# Editing a minibinder against an OmpR family response regulator

The surface this binder covered, on a DNA-binding OmpR family response regulator from Hyphomicrobiales, was one helix with a neighboring strand and loops. Nonpolar side chains ran along it, with acidic ones at the edges.

Target sequence: MPNTLQNLNILIVEDEVITAMDVAATVEYAGGTVLGPCNSVQDALDLIEHNTIHAAILDVNLRDGDVWPLLERLRAHGIFVIVYSSAGLPKEMTKRHPGLSFFHKPMPHAVLARALINAF

Starting binder sequence: SEIEELIRELERVERRIEDYQKKLKRRRRRRGRRSRRDRDKQRKLREMKDRVRYMLAVLRNIPEDDPDAEEIVEFIRLFLKFMPKYLEKEFGD

Here is the predicted structure of the unmutated complex.
Amino acid sequence: MPNTLQNLNILIVEDEVITAMDVAATVEYAGGTVLGPCNSVQDALDLIEHNTIHAAILDVNLRDGDVWPLLERLRAHGIFVIVYSSAGLPKEMTKRHPGLSFFHKPMPHAVLARALINAF
Amino acid sequence: SEIEELIRELERVERRIEDYQKKLKRRRRRRGRRSRRDRDKQRKLREMKDRVRYMLAVLRNIPEDDPDAEEIVEFIRLFLKFMPKYLEKEFGD
Repeated sequence: MPNTLQNLNILIVEDEVITAMDVAATVEYAGGTVLGPCNSVQDALDLIEHNTIHAAILDVNLRDGDVWPLLERLRAHGIFVIVYSSAGLPKEMTKRHPGLSFFHKPMPHAVLARALINAF
Repeated sequence: SEIEELIRELERVERRIEDYQKKLKRRRRRRGRRSRRDRDKQRKLREMKDRVRYMLAVLRNIPEDDPDAEEIVEFIRLFLKFMPKYLEKEFGD
């Protein structure tokens, strides 16, 4: 489905390198523009500061810091967020962010692209 | 051909990964101990090399008239768009 994400800037924050590259290629195949992929909270914050972002795909298991402040910042700016993780969401996260889009690893990555398409 | 060009590019990337693996091994020998950061870097390099080798095998064995060939080639090209930047950022010192 080429160009179904056209004009959308999608931030990808993911520490697992092959997953990061696969998701990035999937988003770009659907016509979106990938910011990153990056593997750290600090790099993600730098991208947020310098770019317009319409959606983000976040891993919660990042080695350099807590993803929660990043998630809070993105949602406060009205950015659509998908959490893509090999672990379940903690109950605290579910209570704090009702309706948060969440997908368990592994997934066919077209499912993530579909979720982005449906949000816009 | 476009497939042959991608094969050459993947082969170049494979050699870069192997060069980084050699550099990391030399650094570890000088220090005498392996750090968690070094173990993480070795793991990432192995994962990337395995994926590159898989994509090479796919491209080298794709039937001439495979109806999915165009999609496979395009996805590999997009995947490769991100890998050289990652290698330089993570390992390029």

Nothing here was measured: structures and binding effects alike were computed.

At the start, the 93-residue binder's second helix lay near target Asp15 through Asp22 and Arg63. Its third helix ran along target Val17 through Tyr29 and reached Val34, Pro37 and Asn39. A script chose the edits, each step building on the current lead, the best design so far. Edited positions always belong to the binder.

## Step 1: Phe79Val and Tyr86Ile

Introduced into the binder, Phe79Val and Tyr86Ile gave improved predicted affinity. Both replaced third-helix aromatics with compact, branched side chains. Position 79 kept target Met21 and traded Asp22 for Ala25, while position 86 kept target Val17 and Met21 and added Pro37. Smaller groups may have fitted this nonpolar patch better, though neither edit was tested alone. The pair became the current lead.

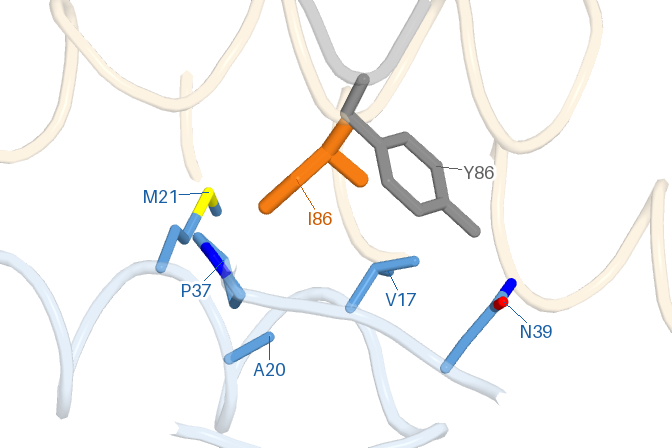
Tyr86Ile near target Val17, Met21 and Pro37, with the old side chain gray, the new one orange and target residues blue. Dashes in these pictures mark polar contacts in a single prediction; the text follows the consensus of the predictions, so the two can differ.

## Step 2: Glu74Arg and Phe75Gln

Carrying Glu74Arg and Phe75Gln, the modelled complex appeared less stable than the current lead. Arg74 kept its packing on target Tyr29 and added a hydrogen bond. However, Phe75 had covered target Ala25 and Thr26, whereas Gln75 only grazed Tyr29. Losing that nonpolar cover was the likelier cost.

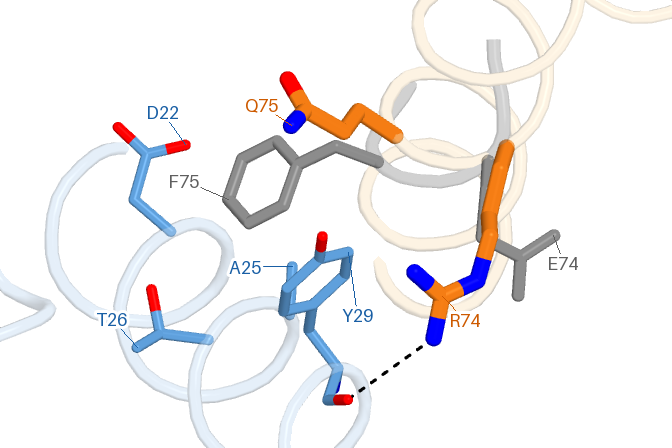
Phe75Gln and Glu74Arg beside target Ala25, Thr26 and Tyr29.

## Step 3: Glu74Arg and Glu90Asp

The model suggested that Glu74Arg with Glu90Asp left affinity lower than before. Arg74 hydrogen-bonded to the backbone of target Tyr29. The shorter Asp90, late in the third helix, kept its hydrogen bond to target Asn39 and escaped Asp15's like charge, but lost Val17. Binder Phe75 also left target Thr26, so reduced packing may have mattered.

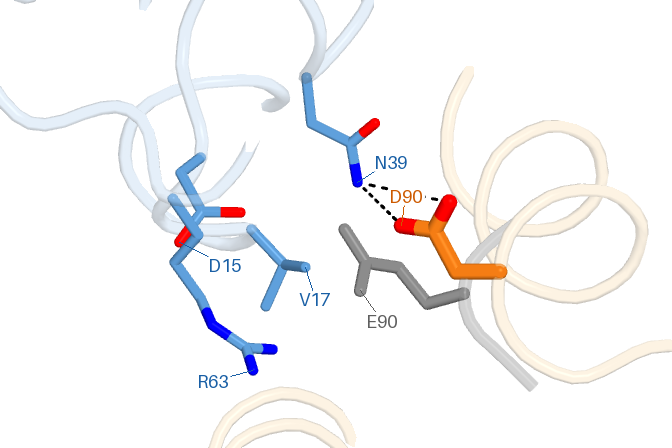
Glu90Asp near target Asp15, Val17 and Asn39.

## Step 4: Met48Phe and Lys81Leu

The short version for Met48Phe and Lys81Leu: much worse predicted binding. Phe48, in the second helix, added target Met21 to its Val17 contact, but binder Glu47 lost target Ile18. Leu81 gave up lysine's salt bridge to target Glu28 and found no steady partner. Either the rigid ring or the missing charge could have been responsible.

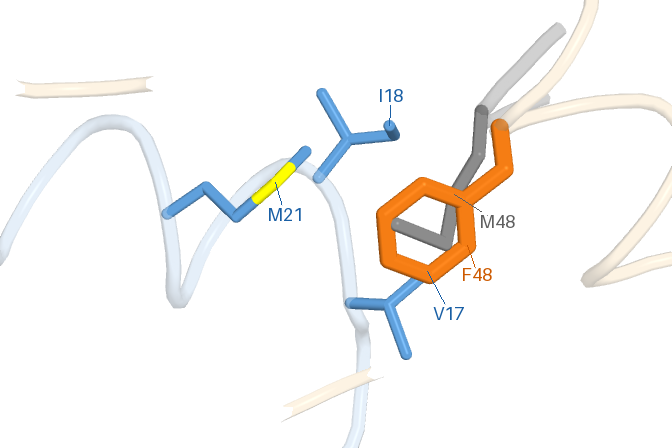
Met48Phe beside target Val17, Ile18 and Met21.

## Step 5: Asp68Leu and Ile86His

With Asp68Leu and Ile86His, the predicted complex seemed far more loosely bound, and its arrangement was uncertain. Asp68 had sat in a loop without a steady target partner, while Ile86 had packed on target Val17, Met21 and Pro37. Polar histidine plausibly suited that greasy patch poorly.

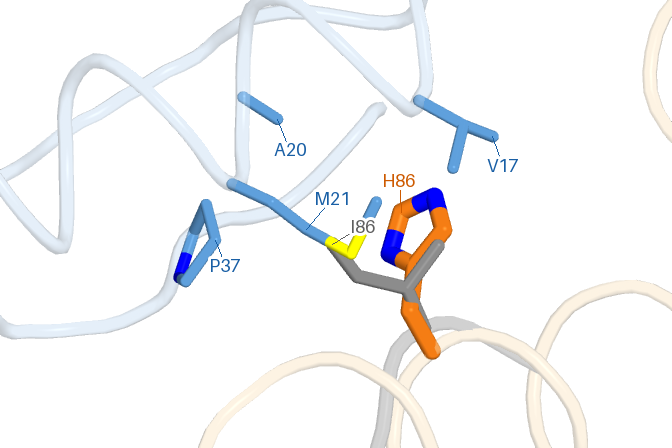
Ile86His near target Val17, Met21 and Pro37.

## Step 6: Glu47Asp, Leu78Ile, Phe82Lys and Lys89Asn

Together, Glu47Asp, Leu78Ile, Phe82Lys and Lys89Asn severely compromised predicted affinity. No reliable docking emerged. Previously, Glu47 had touched target Ile18, Leu78 had covered Ala25, Glu28 and Tyr29, and Lys89 had paired with Asp43. Phe82 had spanned target Ala24, Glu28, Val34 and Pro37, making a charge there my main suspect among the four.

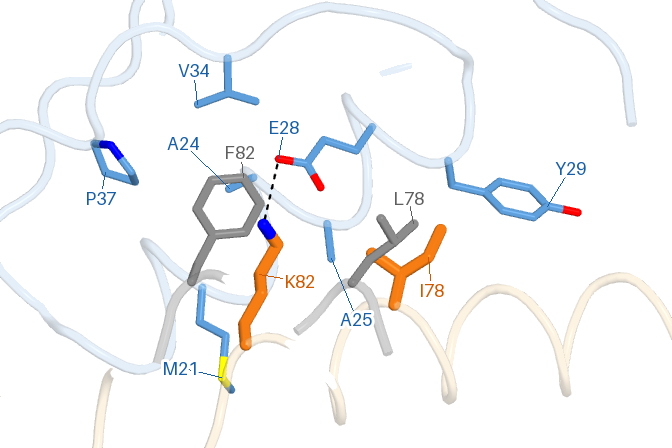
Phe82Lys and Leu78Ile over target Ala24, Ala25, Glu28, Tyr29, Val34 and Pro37.

## Step 7: Tyr20Phe, Glu71Pro, Lys85Arg and Glu90Gln

Carrying Tyr20Phe, Glu71Pro, Lys85Arg and Glu90Gln, the modelled complex appeared more stable than the current lead. Position 20 stayed off the interface, and position 71 still just brushed target Tyr29. Lys85 had lacked a steady partner, but Arg85 hydrogen-bonded to the backbone of target Gly36. Neutral Gln90 packed on target Asn39, giving up a hydrogen bond there and the Val17 contact, but removing the like charge near Asp15. Either of these last two edits could have helped, and all four were carried forward.

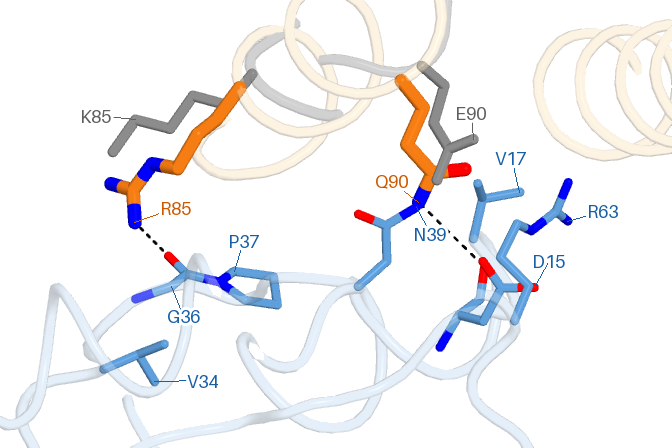
Glu90Gln and Lys85Arg near target Asp15, Gly36 and Asn39.

## Step 8: Asp40Leu, Met48Gln, Arg85Lys and Ile86Thr

The model suggested that Asp40Leu, Met48Gln, Arg85Lys and Ile86Thr left affinity far lower, with no dependable placement of the binder. The edits removed the acid paired with target Arg63 and the arginine bonded to Gly36, and made two side chains on target Val17 more polar. Their individual costs could not be separated.

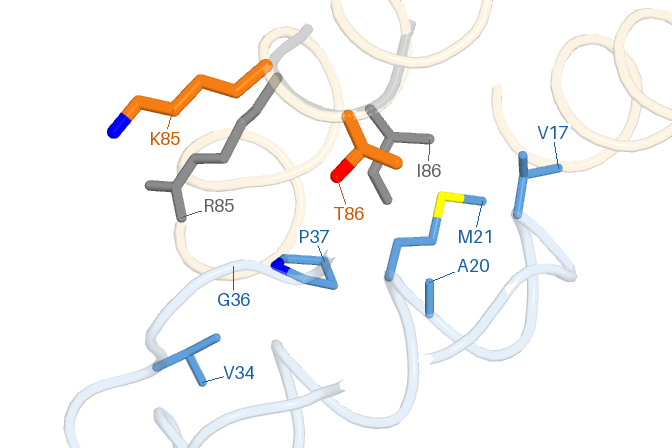
Ile86Thr and Arg85Lys, laid onto the earlier design's pose, near target Val17, Met21, Gly36 and Pro37.

## Step 9: Lys44Ile and Lys81Arg

For Lys44Ile and Lys81Arg, the short version was much worse predicted binding. Arg81 preserved the salt bridge to target Glu28. Ile44, in the second helix, still packed on target Val17 but lost lysine's salt bridge and backbone hydrogen bond to Asp15. That loss was the likelier explanation.

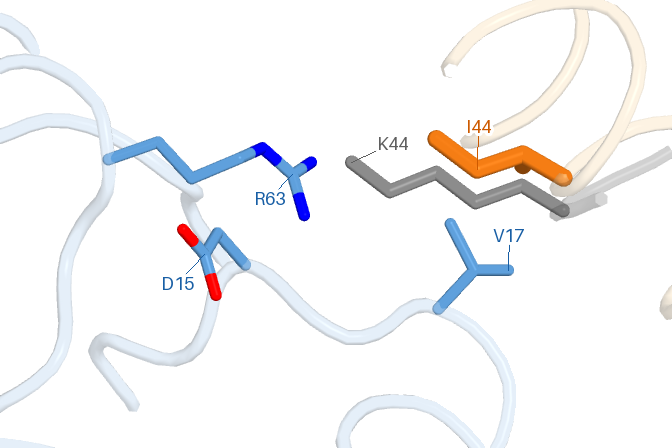
Lys44Ile beside target Asp15, Val17 and Arg63.

## Step 10: Asp40Val and Phe82Gly

With Asp40Val and Phe82Gly, the predicted complex seemed far looser and could not be placed with confidence. Valine could not replace the salt bridge to target Arg63. Glycine removed the ring lying across target Met21, Ala24, Glu28, Val34 and Pro37, and may also have weakened the binder's helix.

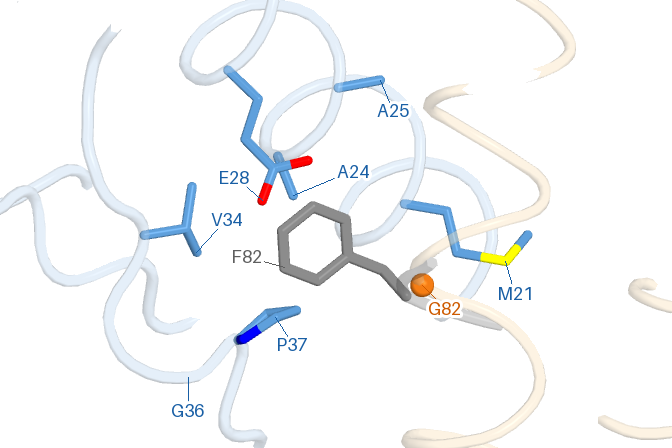
Phe82Gly opposite target Met21, Ala24, Glu28, Val34 and Pro37.

## Step 11: Glu47Asp, Val52Ala, Leu56Ile and Glu74Arg

Introduced together, Glu47Asp, Val52Ala, Leu56Ile and Glu74Arg roughly conserved predicted affinity. Asp47, like glutamate, packed on target Ile18 near Glu16's like charge. Positions 52 and 56 had no steady target contacts, and Arg74 again bonded to target Tyr29's backbone. Binder Asp40 lost its bridge to target Arg63 without evident net cost. The current lead stayed.

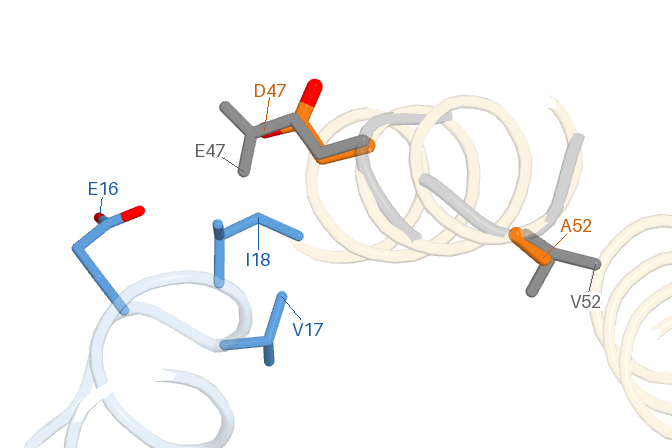
Glu47Asp and Val52Ala, with target Glu16, Val17 and Ile18.

## Step 12: Arg8Gly and Glu47Asp

Carrying Arg8Gly and Glu47Asp, the modelled complex appeared about as stable as the current lead. Position 8 lay off the interface in the first helix, and Asp47 again preserved glutamate's contacts. Either acid seemed acceptable there, and neither edit was kept.

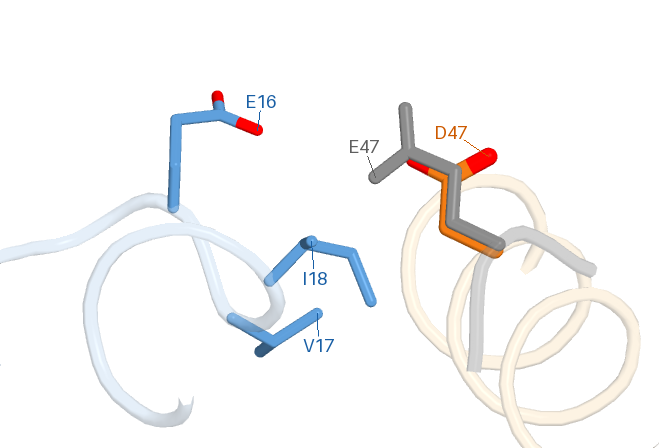
Glu47Asp beside target Glu16, Val17 and Ile18.

## Step 13: Arg51Gln and Phe82Tyr

The model suggested that Arg51Gln and Phe82Tyr lowered affinity. Tyr82 retained phenylalanine's contacts and added a hydrogen bond to target Glu28. Gln51, in the second helix, kept target Ile18 and gained Met21 but lost the salt bridge to Asp22. The missing charge pair probably hurt, although the new hydroxyl could also have carried a cost.

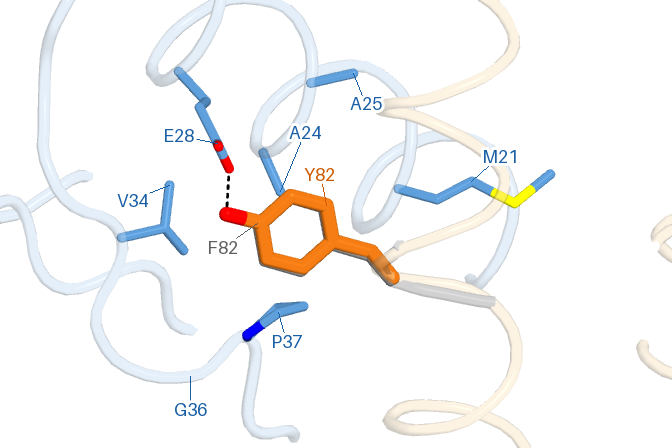
Phe82Tyr against target Met21, Ala24, Glu28, Val34 and Pro37.

## Step 14: Arg16Met and Lys22Arg

The short version for Arg16Met and Lys22Arg: little change in predicted binding. Both sat in the first helix, without steady target contacts before or after. Binder Gln90 gained a hydrogen bond to target Asn39, but the current lead stood.

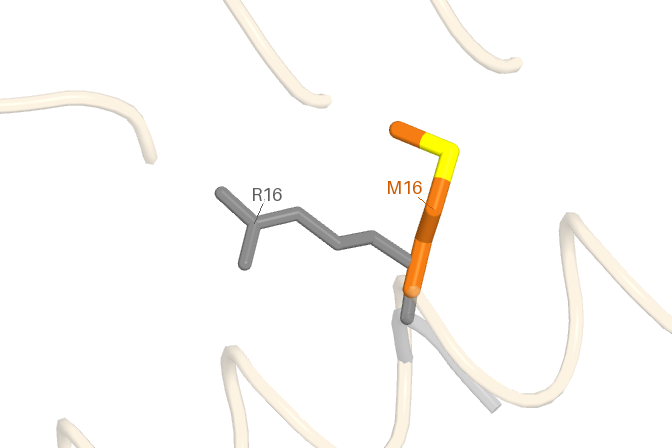
Arg16Met, with no target residue close enough to be drawn.

## Step 15: Asp40Met and Ile86Arg

With Asp40Met and Ile86Arg, the predicted complex seemed far more loosely bound, lacking any trustworthy arrangement. Methionine removed the charge facing target Arg63. Arginine brought a long, charged group to the nonpolar patch of target Val17, Ala20, Met21 and Pro37, probably the greater mismatch.

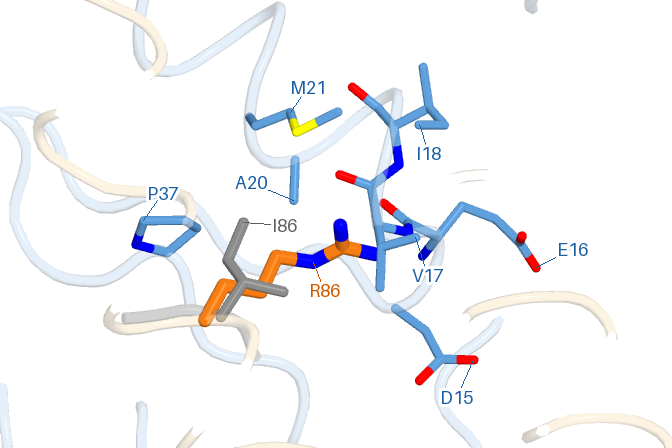
Ile86Arg, laid onto the earlier design's pose, near target Val17, Ala20, Met21 and Pro37.

## Step 16: Met48Phe and Val79Asp

Introducing Met48Phe and Val79Asp badly compromised predicted affinity. Phe48 again added target Met21, while binder Lys44 lost target Val17 and binder Glu47 lost Ile18, hinting at crowding. Asp79 still touched target Met21, but put a negative charge against that nonpolar residue and close to Asp22. Both edits may have hurt.

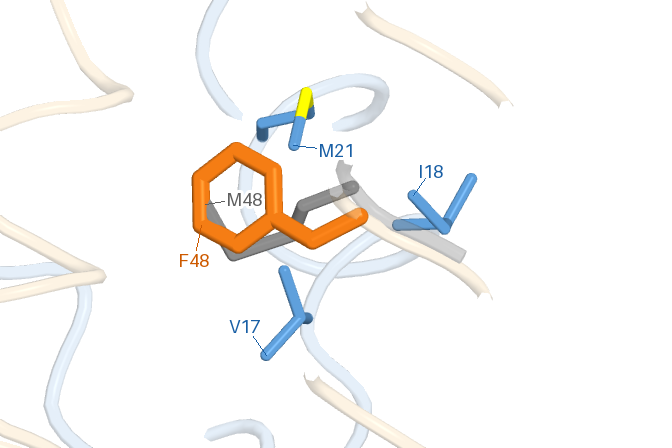
Met48Phe next to target Val17, Ile18 and Met21.

## Step 17: Arg28Ala and Pro84Val

Carrying Arg28Ala and Pro84Val, the modelled complex appeared more stable than the current lead. Neither position steadily touched the target before or after, so the effect was presumably indirect. Proline disrupts helical hydrogen bonding, and replacing it may have reseated the third helix, though the first-helix edit could also have contributed. Binder Phe82 gained target Ala25, Arg85 bonded to Val34's backbone and Gln90 to Asn39, while Ile86 left Val17, Ala20 and Met21. This became the current lead.

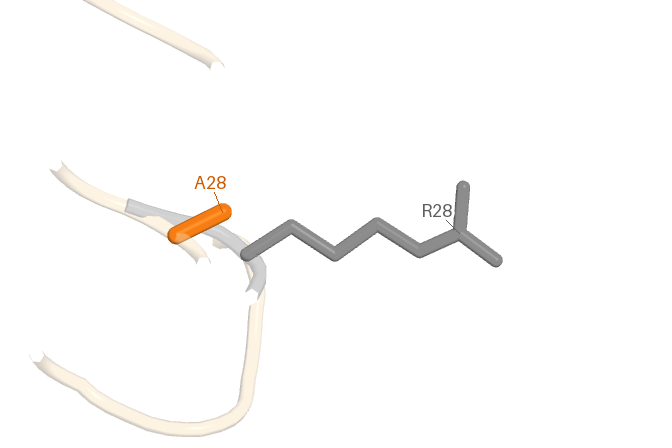
Arg28Ala, with no target residue near enough to be shown.

## Step 18: Glu74Arg and Gln90Tyr

The model suggested that Glu74Arg and Gln90Tyr left affinity about where it was. Arg74 added its bond to target Tyr29's backbone. Tyr90 kept packing on target Asn39, hydrogen-bonded to its backbone instead, and reached Cys38 and Asp43. These extra contacts brought no evident gain, and the edits were dropped.

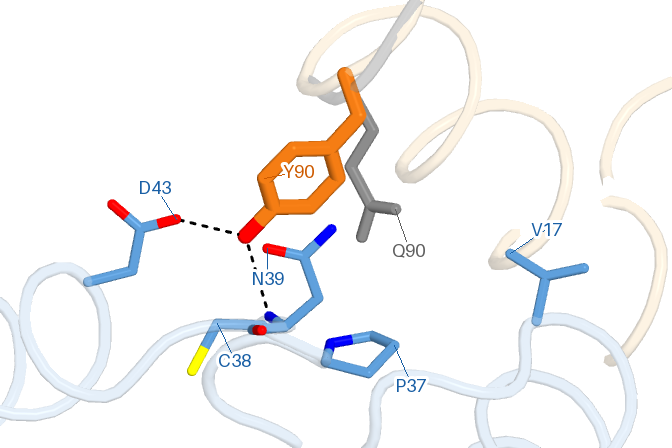
Gln90Tyr beside target Cys38, Asn39 and Asp43.

## Step 19: Arg51Met and Leu78Lys

For Arg51Met and Leu78Lys, the short version was far worse predicted binding, with no convincing docked structure. Methionine could not pair with target Asp22 as arginine had, and lysine put a charge where leucine had packed on target Ala25, Glu28 and Tyr29. Either could explain it.

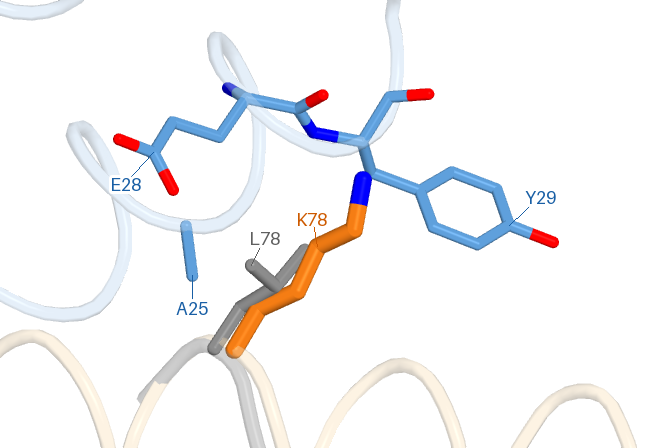
Leu78Lys near target Ala25, Glu28 and Tyr29.

## What this target wanted

The best design came from step 17 and was predicted to bind far better than the start, with a confidently modelled interface. It carried Tyr20Phe, Arg28Ala, Glu71Pro, Phe79Val, Pro84Val, Lys85Arg, Tyr86Ile and Glu90Gln.

Final binder sequence: SEIEELIRELERVERRIEDFQKKLKRRARRRGRRSRRDRDKQRKLREMKDRVRYMLAVLRNIPEDDPDAEPIVEFIRLVLKFMVRILEKQFGD

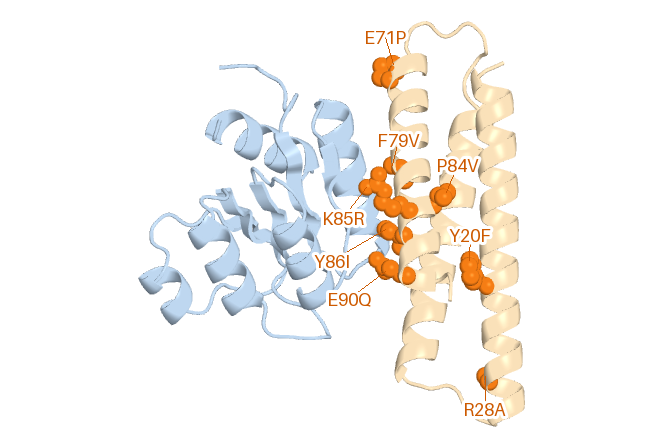
The final complex, with the target pale blue, the binder pale orange and side chains that differ from the start as orange spheres.

Because edits always came in groups, preferences at single positions remained inferences. The predictions favored a nonpolar center: binder Phe75 and Leu78 over target Ala25 and Tyr29, Val79 and flexible Met48 on Met21, Phe82 spanning Ala24, Val34 and Pro37, and compact Ile86 on Pro37.

Around that center, they favored positive binder residues facing the target's acids: Lys44 at Asp15, Arg51 at Asp22 and Lys81 at Glu28. Binder Arg85 suited the backbone of target Val34 and Gly36, and neutral glutamine or tyrosine at 90 suited Asn39. Support for binder Asp40 opposite target Arg63 was weaker, while positions 47 and 74 tolerated the alternatives tried.

The predictions argued against polar or charged replacements in the center, glycine at 82, phenylalanine at 48, removing those positive charges and, more tentatively, proline at 84.